Scientist: The target is a Myb-like domain-containing protein from leotiomyceta, with this sequence: MSSGVGGAPSVVGQVGMPAPAPRPRGPKLKFTPEDDALLIDLKENKSLTWKQIADFFPGRSSGTLQVRYCTKLKAKTTQWTDETDQKLRTALQDYENEKWRYVSNKVGPGFTPQACRERAAQLSGELPEEVGAEEGL

The starting minibinder is: GDEEEEEDLNFSPSFLRFALRFLRRWLRRRLGLPVDEEDENYEYEDGNKRISFKQFKNDVFDDEPDERAVRFLLRIVRRWLRRQ

The two are predicted to dock like this:
């Protein structure tokens, strides 16, 4: 039941979209943690335009939402710490393992991820092949 | 930086006029200059809602004015004024 952008206003109610925030009434004027989480989700995970996002916050202005996000909710700069460096290294390793697991499945039974990784390095010239040897398991 | 890589912001002219008035009031208070009491009731209209300086301050600064928020507002208003 959602409409497109530009001439048609809203994605509210589309499959996969969160419910809009409650309209603020009377004394409930501040953003709640739930409102902030919704705003972050719509901007960062759904990649919606500010016009589309405003439709999820009845009674709030697009301008207010943009300012609050940029000044309170968005990460100000990327700050790499030892902890986040380690998370990055772990994620890269996990991806590499998944890659070679996927490749192994495609090559077939008997070709382990490690064997595929090693052979790929040989084919690319990153690792020399043993001359005259037969690779047995 | 604070350049084009920040985001795809989209502020209406009426919001930018509101932000300029808010900044003038904030700066006058910081400098110890008198402020117009009537400006506290000044409102920006966005569809079915009018947003006052008080509400905007609560939404953007929470409990305490944030230098980051003021600097951001100054940047967007300055950019807008240069284009006028």

Colleague: All structures and outcomes here come from computation, with nothing measured by experiment.

Scientist: The first trial changes the binder's Glu6 to Asp, Phe11 to Met and Tyr44 to Pro. Glu6, in helix 1, has no steady partner, loop residue Phe11 lies against the target's Gly63, Gln66 and Val67, and Tyr44, in strand 1, grazes target Ser61. Could these mutations give a tighter hold?

Colleague: No, the predicted hold stays similar, so the start remains the working design. Met11 keeps only Gln66, while binder Asp46 gains hydrogen bonds to target Ser61 and Gly63. Losses and gains may cancel.

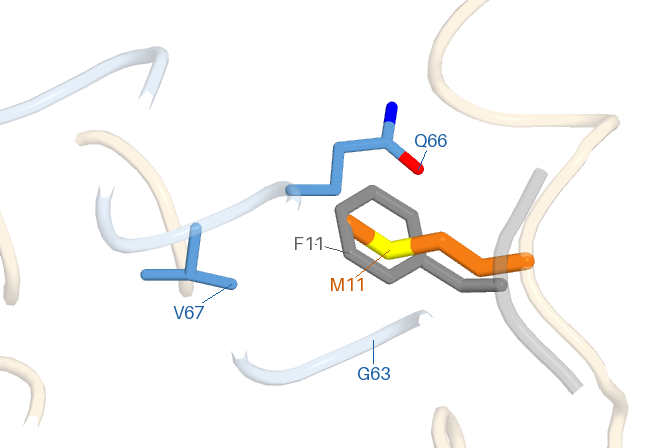
Phe11 to Met, with the old side chain gray, the new one orange, and target Gly63, Gln66 and Val67 blue. In every panel, a dashed line is a polar contact in that particular model; some don't hold up in repeat predictions, and the text doesn't count them.

Scientist: Is the binder improved by Phe11 to Ile, at that same patch, with Asp63 to Tyr? Asp63 sits in a loop and forms a salt bridge with target Lys30.

Colleague: It appears not; predicted binding worsens sharply, and the binder finds no reliable placement. Losing both a flat ring and a charge pair could explain it, but their effects can't be separated.

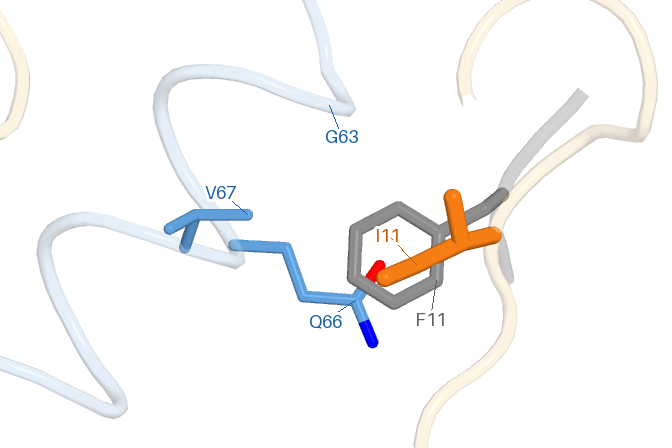
Phe11 to Ile beside target Gly63, Gln66 and Val67.

Scientist: Is Tyr44 to Glu alone an upgrade? The tyrosine only brushes target Ser61.

Colleague: No, it's a predicted downgrade. Glu44 finds no lasting partner, and the binder shifts, losing hydrogen bonds to target Gln66 and Leu29. Proline was tolerated here alongside other mutations, so the added charge may matter more than the missing ring.

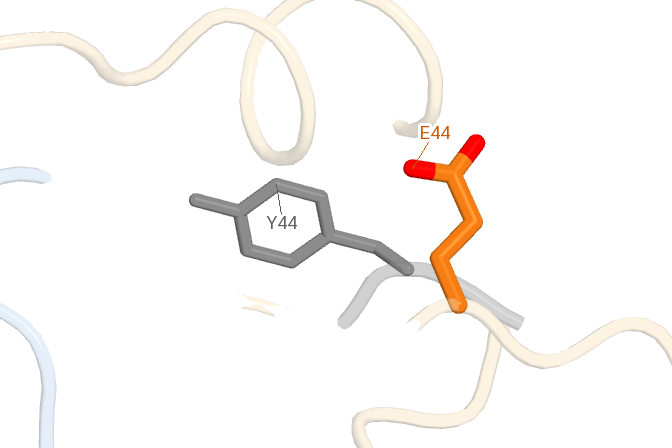
Tyr44 to Glu, with the old binder overlaid on the new pose and no target residue near enough to draw.

Scientist: In the binder's helix 4, Lys54 makes no steady contact. Asp59 touches the target's Phe31 and Thr64, pairs with its Arg60, and makes a backbone hydrogen bond to its Arg68. Could Lys54 to Ser with Asp59 to Glu tighten the hold?

Colleague: Yes, the modelled hold is tighter, and this becomes the working design. Glu59 keeps those contacts, reaches target Leu29 and adds a hydrogen bond to Thr64, while Ser54 stays off the target. Extra reach with the same charge is the likely benefit, though neither mutation is tried alone.

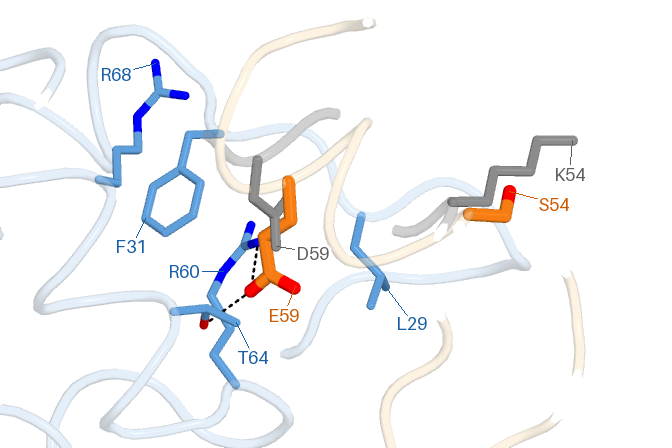
Asp59 to Glu and Lys54 to Ser, with target Leu29, Phe31, Arg60, Thr64 and Arg68.

Scientist: Is the binder improved by returning Glu59 to Asp, along with Phe61 to Asp and Phe72 to Leu? Phe61 in helix 4 touches target Val67, and Phe72 in helix 5 covers target Val67, Cys70 and Thr71.

Colleague: It appears not; computed binding is far worse, with no dependable bound arrangement. Shortening the acid while stripping two rings from around Val67 probably removes too much packing.

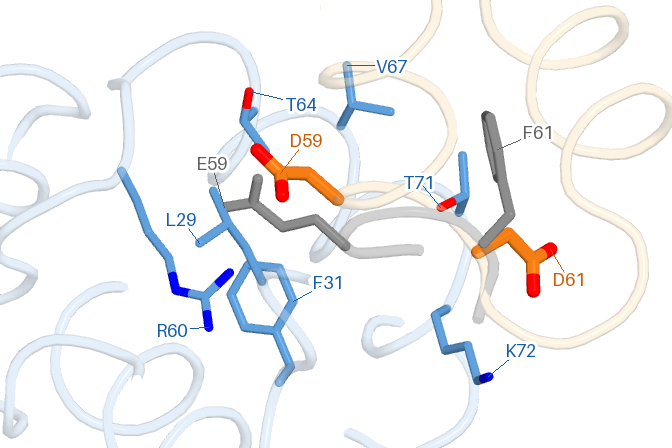
Glu59 to Asp and Phe61 to Asp, with target residues including Phe31, Arg60, Thr64 and Val67.

Scientist: Binder Leu73, in helix 5, also rests on target Val67. Is Leu73 to Gln an upgrade?

Colleague: No, a downgrade is predicted. Gln73 hydrogen-bonds to target Thr71 instead, and binder Phe72 loses Val67 too. A polar bond seems a poor exchange for nonpolar cover over that valine.

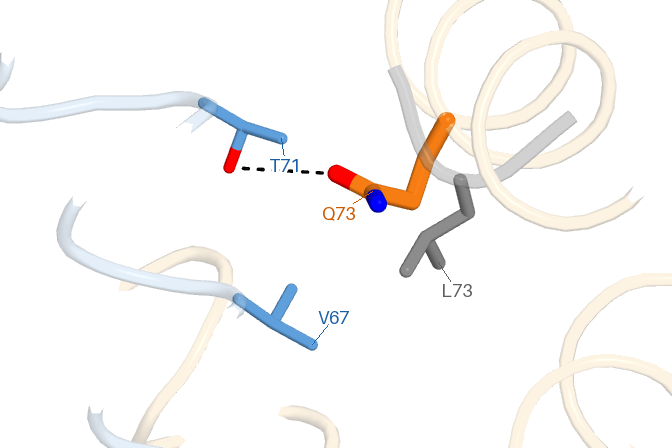
Leu73 to Gln near target Val67 and Thr71, with the old binder overlaid on the new pose.

Scientist: Could Phe11 to Leu give a tighter hold where the ring meets target Gly63, Gln66 and Val67?

Colleague: No, the expected hold is looser. Leu11 reaches only Gln66. Being hydrophobic is apparently not enough, as leucine lacks the broad face that spans this patch.

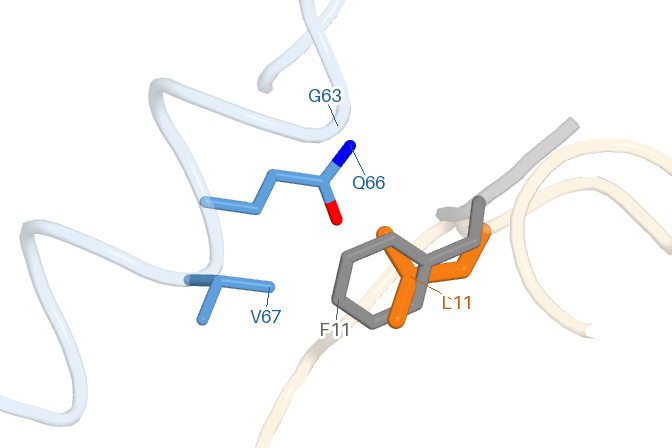
Phe11 to Leu beside target Gly63, Gln66 and Val67.

Scientist: Is the binder improved by Leu31 to Asn, Asp46 to Glu and Lys57 to Tyr? Asp46, in strand 1, hydrogen-bonds to target Ser61. The others, in helices 2 and 4, have no steady target contacts.

Colleague: It appears so in the predictions, and all three join the working design. Glu46 lies against target Ser61 and Ser62 and bonds to the latter's backbone, while binder Lys49 and Ile51 gain contacts nearby. Asn31 and Tyr57 remain off the target. The longer acid may seat the strands better, but the gain belongs to the set.

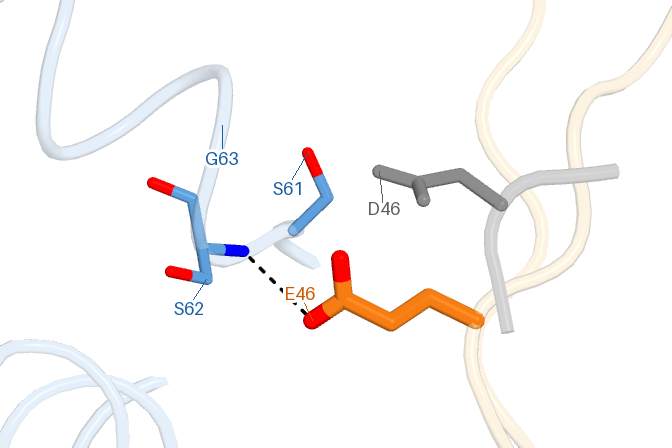
Asp46 to Glu beside target Ser61, Ser62 and Gly63.

Scientist: The next trial changes that Glu46 to Thr, with Phe56 to Thr and Phe61 to Glu in helix 4. Phe56 rests on target Thr64, and Phe61 now just skims target Lys72. Is that an upgrade?

Colleague: No, it's a large predicted downgrade, leaving no trustworthy picture of the complex. Threonine has less reach than glutamate, and replacing two phenylalanines with polar residues might also disturb the binder's fold.

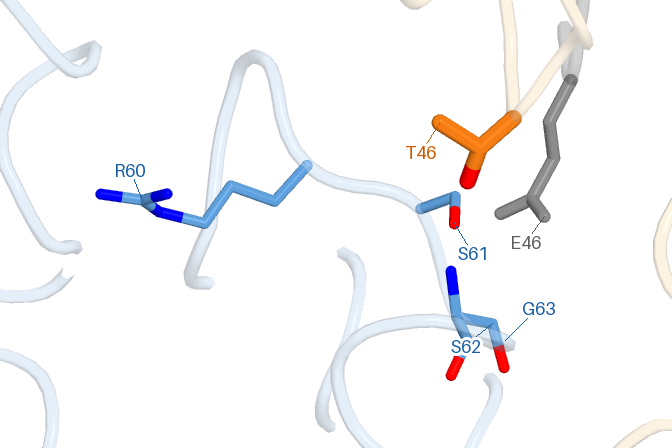
Glu46 to Thr overlaid on the earlier pose, with target Arg60, Ser61, Ser62 and Gly63.

Scientist: Binder loop residue Leu9 lightly touches target Trp50, Gln66 and Cys70. Could Leu9 to Glu tighten the hold?

Colleague: No, the computed hold stays similar, so leucine remains. Glu9 only grazes Gln66, and such marginal contact probably contributes little with either residue.

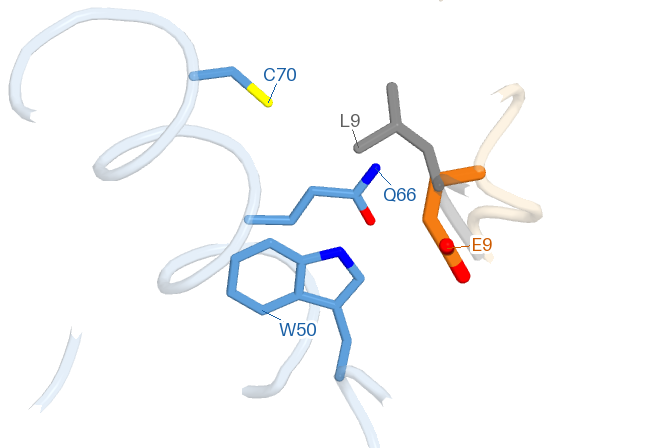
Leu9 to Glu near target Trp50, Gln66 and Cys70.

Scientist: Is the binder improved by Asn58 to Lys with Glu59 to Asp? In helix 4, Asn58 hydrogen-bonds to the backbone of target Lys28, and Glu59 engages target Phe31, Arg60, Thr64 and Arg68.

Colleague: It appears not; modelled binding worsens. Lys58 gives up that bond and lies against target Lys30, a like charge. Asp59 keeps the Arg60 salt bridge but loses the hydrogen bond to Thr64. Either change could be responsible.

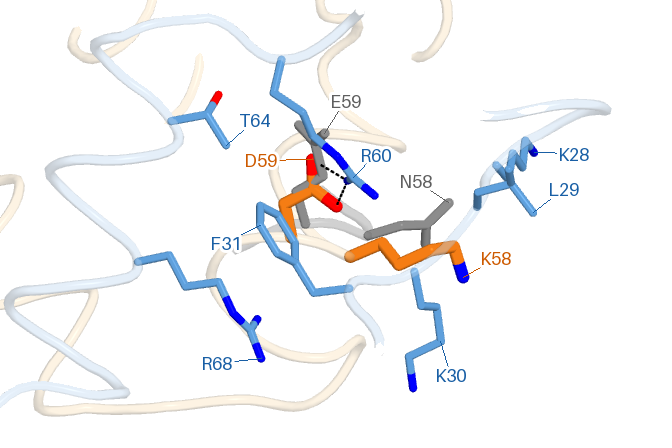
Glu59 to Asp and Asn58 to Lys, with target residues including Lys28, Lys30, Arg60 and Thr64.

Scientist: Trp26, in the binder's helix 2, has no steady contact with the target. Is Trp26 to Phe an upgrade?

Colleague: Yes, it's a predicted upgrade, and it enters the working design. Phe26 has no steady contact either, so the interface doesn't explain the gain. The smaller ring might fit the binder's own structure better.

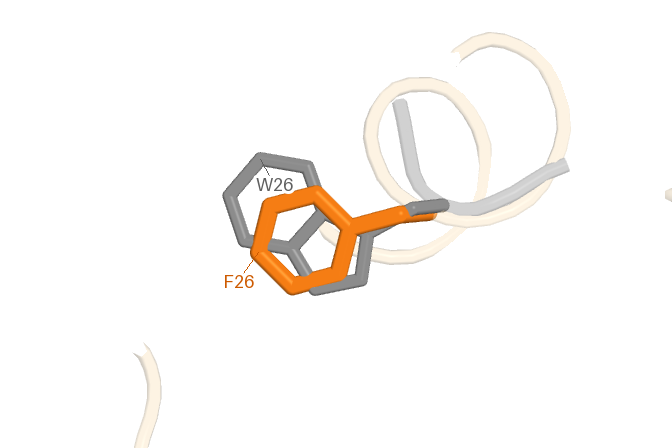
Trp26 to Phe, with no target residue close enough to show.

Scientist: Could Phe11 to His, which keeps a ring by target Gly63, Gln66 and Val67, give a tighter hold?

Colleague: No, the predicted hold is looser. His11 hydrogen-bonds to Gln66 but leaves the other two, and binder Phe15 loses Val67. New polar contacts from binder Glu7 and Asp8 don't make up the difference. The patch seems to prefer a larger, less polar ring.

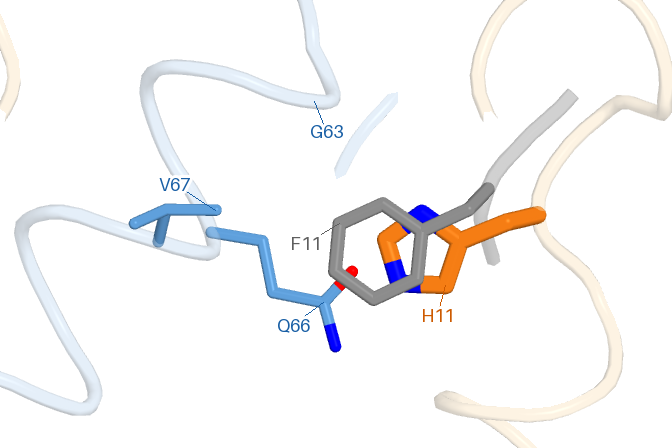
Phe11 to His beside target Gly63, Gln66 and Val67.

Scientist: Is the binder improved by Leu9 to Glu, Asn10 to Gln and Lys49 to Gly? Leu9 touches target Gln66, and Asn10 bonds to it through the loop's backbone. Lys49, in strand 2, hydrogen-bonds to the backbones of target Ala54, Phe57 and Arg60.

Colleague: It appears not; expected binding worsens. Glu9 skims Gln66, Gln10 adds a bond to target Trp50's backbone, and Gly49 loses all the lysine's contacts. Lysine's amino group suits backbone carbonyls, so its removal is a plausible cause, though not an isolated one.

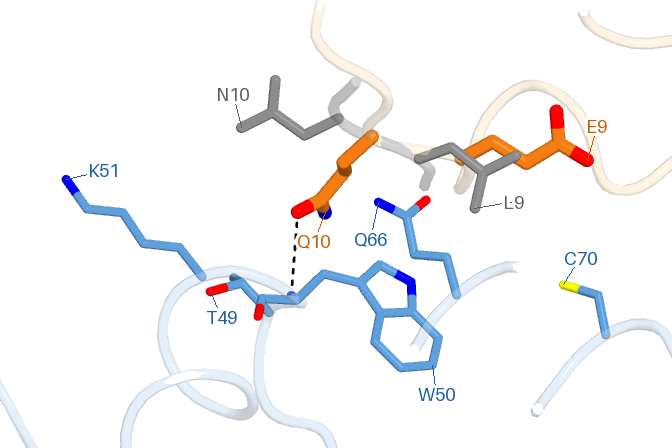
Asn10 to Gln and Leu9 to Glu, with target Thr49, Trp50, Lys51, Gln66 and Cys70.

Scientist: Asp66, in a binder loop, forms a salt bridge with target Lys72. Is Asp66 to Ala an upgrade?

Colleague: No, it's a computed downgrade. Ala66 has no lasting target contact, which suggests the charge pair is useful.

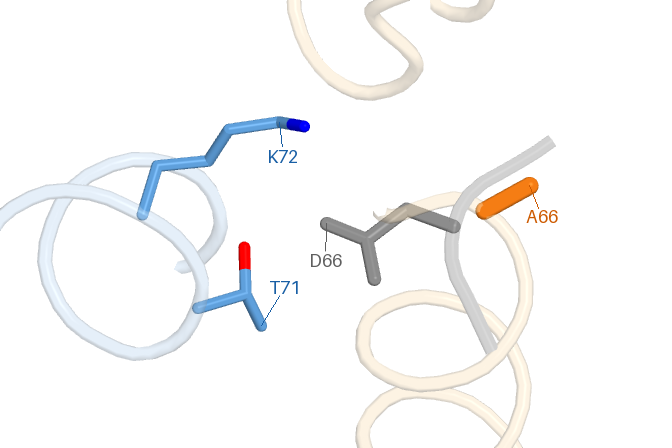
Asp66 to Ala near target Thr71 and Lys72.

Scientist: In the same loop, Asp63 now pairs with target Lys28 and Lys30. Could Asp63 to Met tighten the hold?

Colleague: No, the modelled hold loosens. Met63 leans on Lys28, but both salt bridges go. Neutral packing probably can't replace an acid between two positive charges.

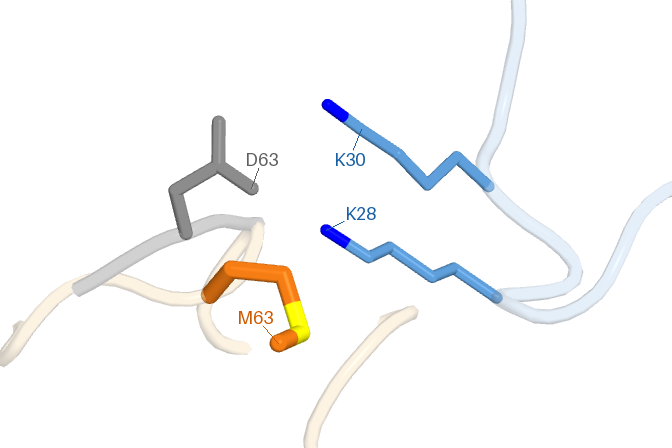
Asp63 to Met beside target Lys28 and Lys30.

Scientist: Is the binder improved by Phe15 to His? That ring, in helix 2, sits against target Gly63 and Val67.

Colleague: It appears not; predicted binding is much worse, and no convincing docked position emerges. Glycine and valine offer no side-chain hydrogen bonds, so a polar ring is probably hard to bury there.

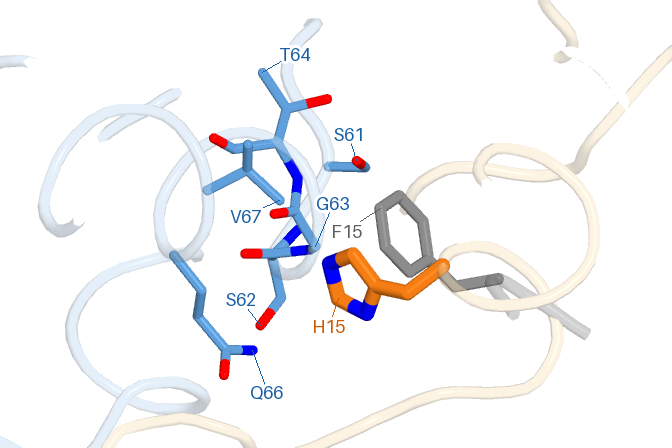
Phe15 to His overlaid on the earlier pose, with target residues including Gly63, Thr64, Gln66 and Val67.

Scientist: Is Asn10 to Gln with Phe56 to Ile an upgrade? Binder Asn10 has its backbone bond to target Gln66, and Phe56 lies on target Thr64.

Colleague: No, it's a steep predicted downgrade. Both contacts survive, so they don't explain the drop. Binder Lys49 does lose its bonds to target Ala54 and Phe57, perhaps reflecting a change in seating that either mutation could cause.

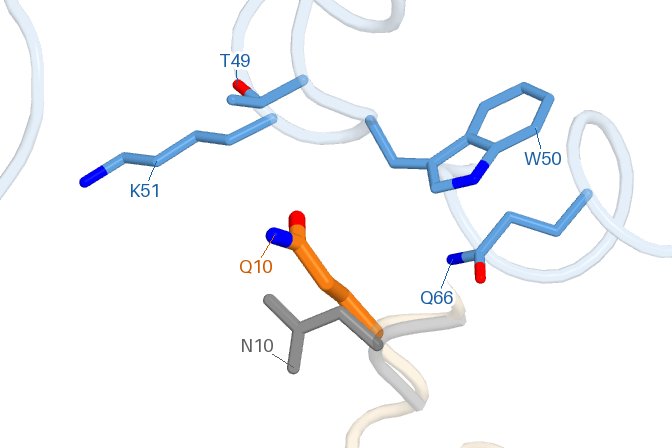
Asn10 to Gln near target Thr49, Trp50, Lys51 and Gln66.

Scientist: Which design comes out best overall?

Colleague: The one carrying Trp26 to Phe, Leu31 to Asn, Asp46 to Glu, Lys54 to Ser, Lys57 to Tyr and Asp59 to Glu. It is predicted to bind far better than the start, with a confidently modelled interface. Its sequence is: GDEEEEEDLNFSPSFLRFALRFLRRFLRRRNGLPVDEEDENYEYEEGNKRISFSQFYNEVFDDEPDERAVRFLLRIVRRWLRRQ

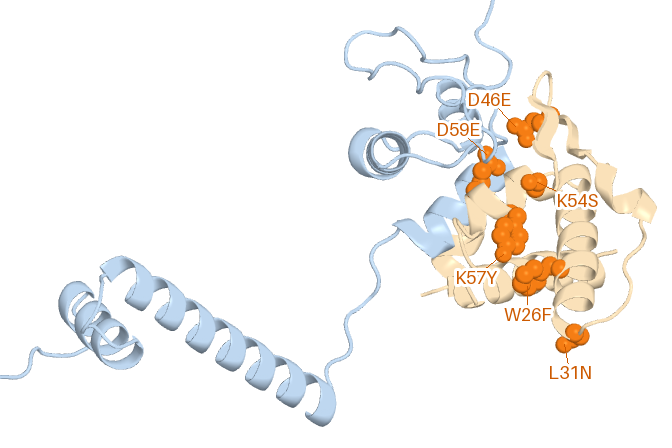
The final complex, with the target pale blue, the binder pale orange and side chains that differ from the start as orange spheres.

Scientist: What does this target want from a binder?

Colleague: The predictions favor nonpolar cover over the target helix from Gly63 to Thr71, especially around Val67. Single mutations support the binder's Phe11, Phe15 and Leu73. Its Phe56 and Phe72 also lie on that helix, though they are only changed in combinations.

Around that core, the predictions favor acids facing the target's positive charges: binder Asp63 by target Lys28 and Lys30, and binder Asp66 by target Lys72. Combined mutations also point to glutamate's reach at binder positions 46 and 59, and to binder Lys49 and Asn58 bonding to the target's backbone. Away from the interface, the binder does better with Phe26 than with tryptophan.

They disfavor smaller or more polar replacements in the core, even those that add a hydrogen bond, as well as neutralizing the acids at binder positions 63 and 66 or putting glutamate at position 44.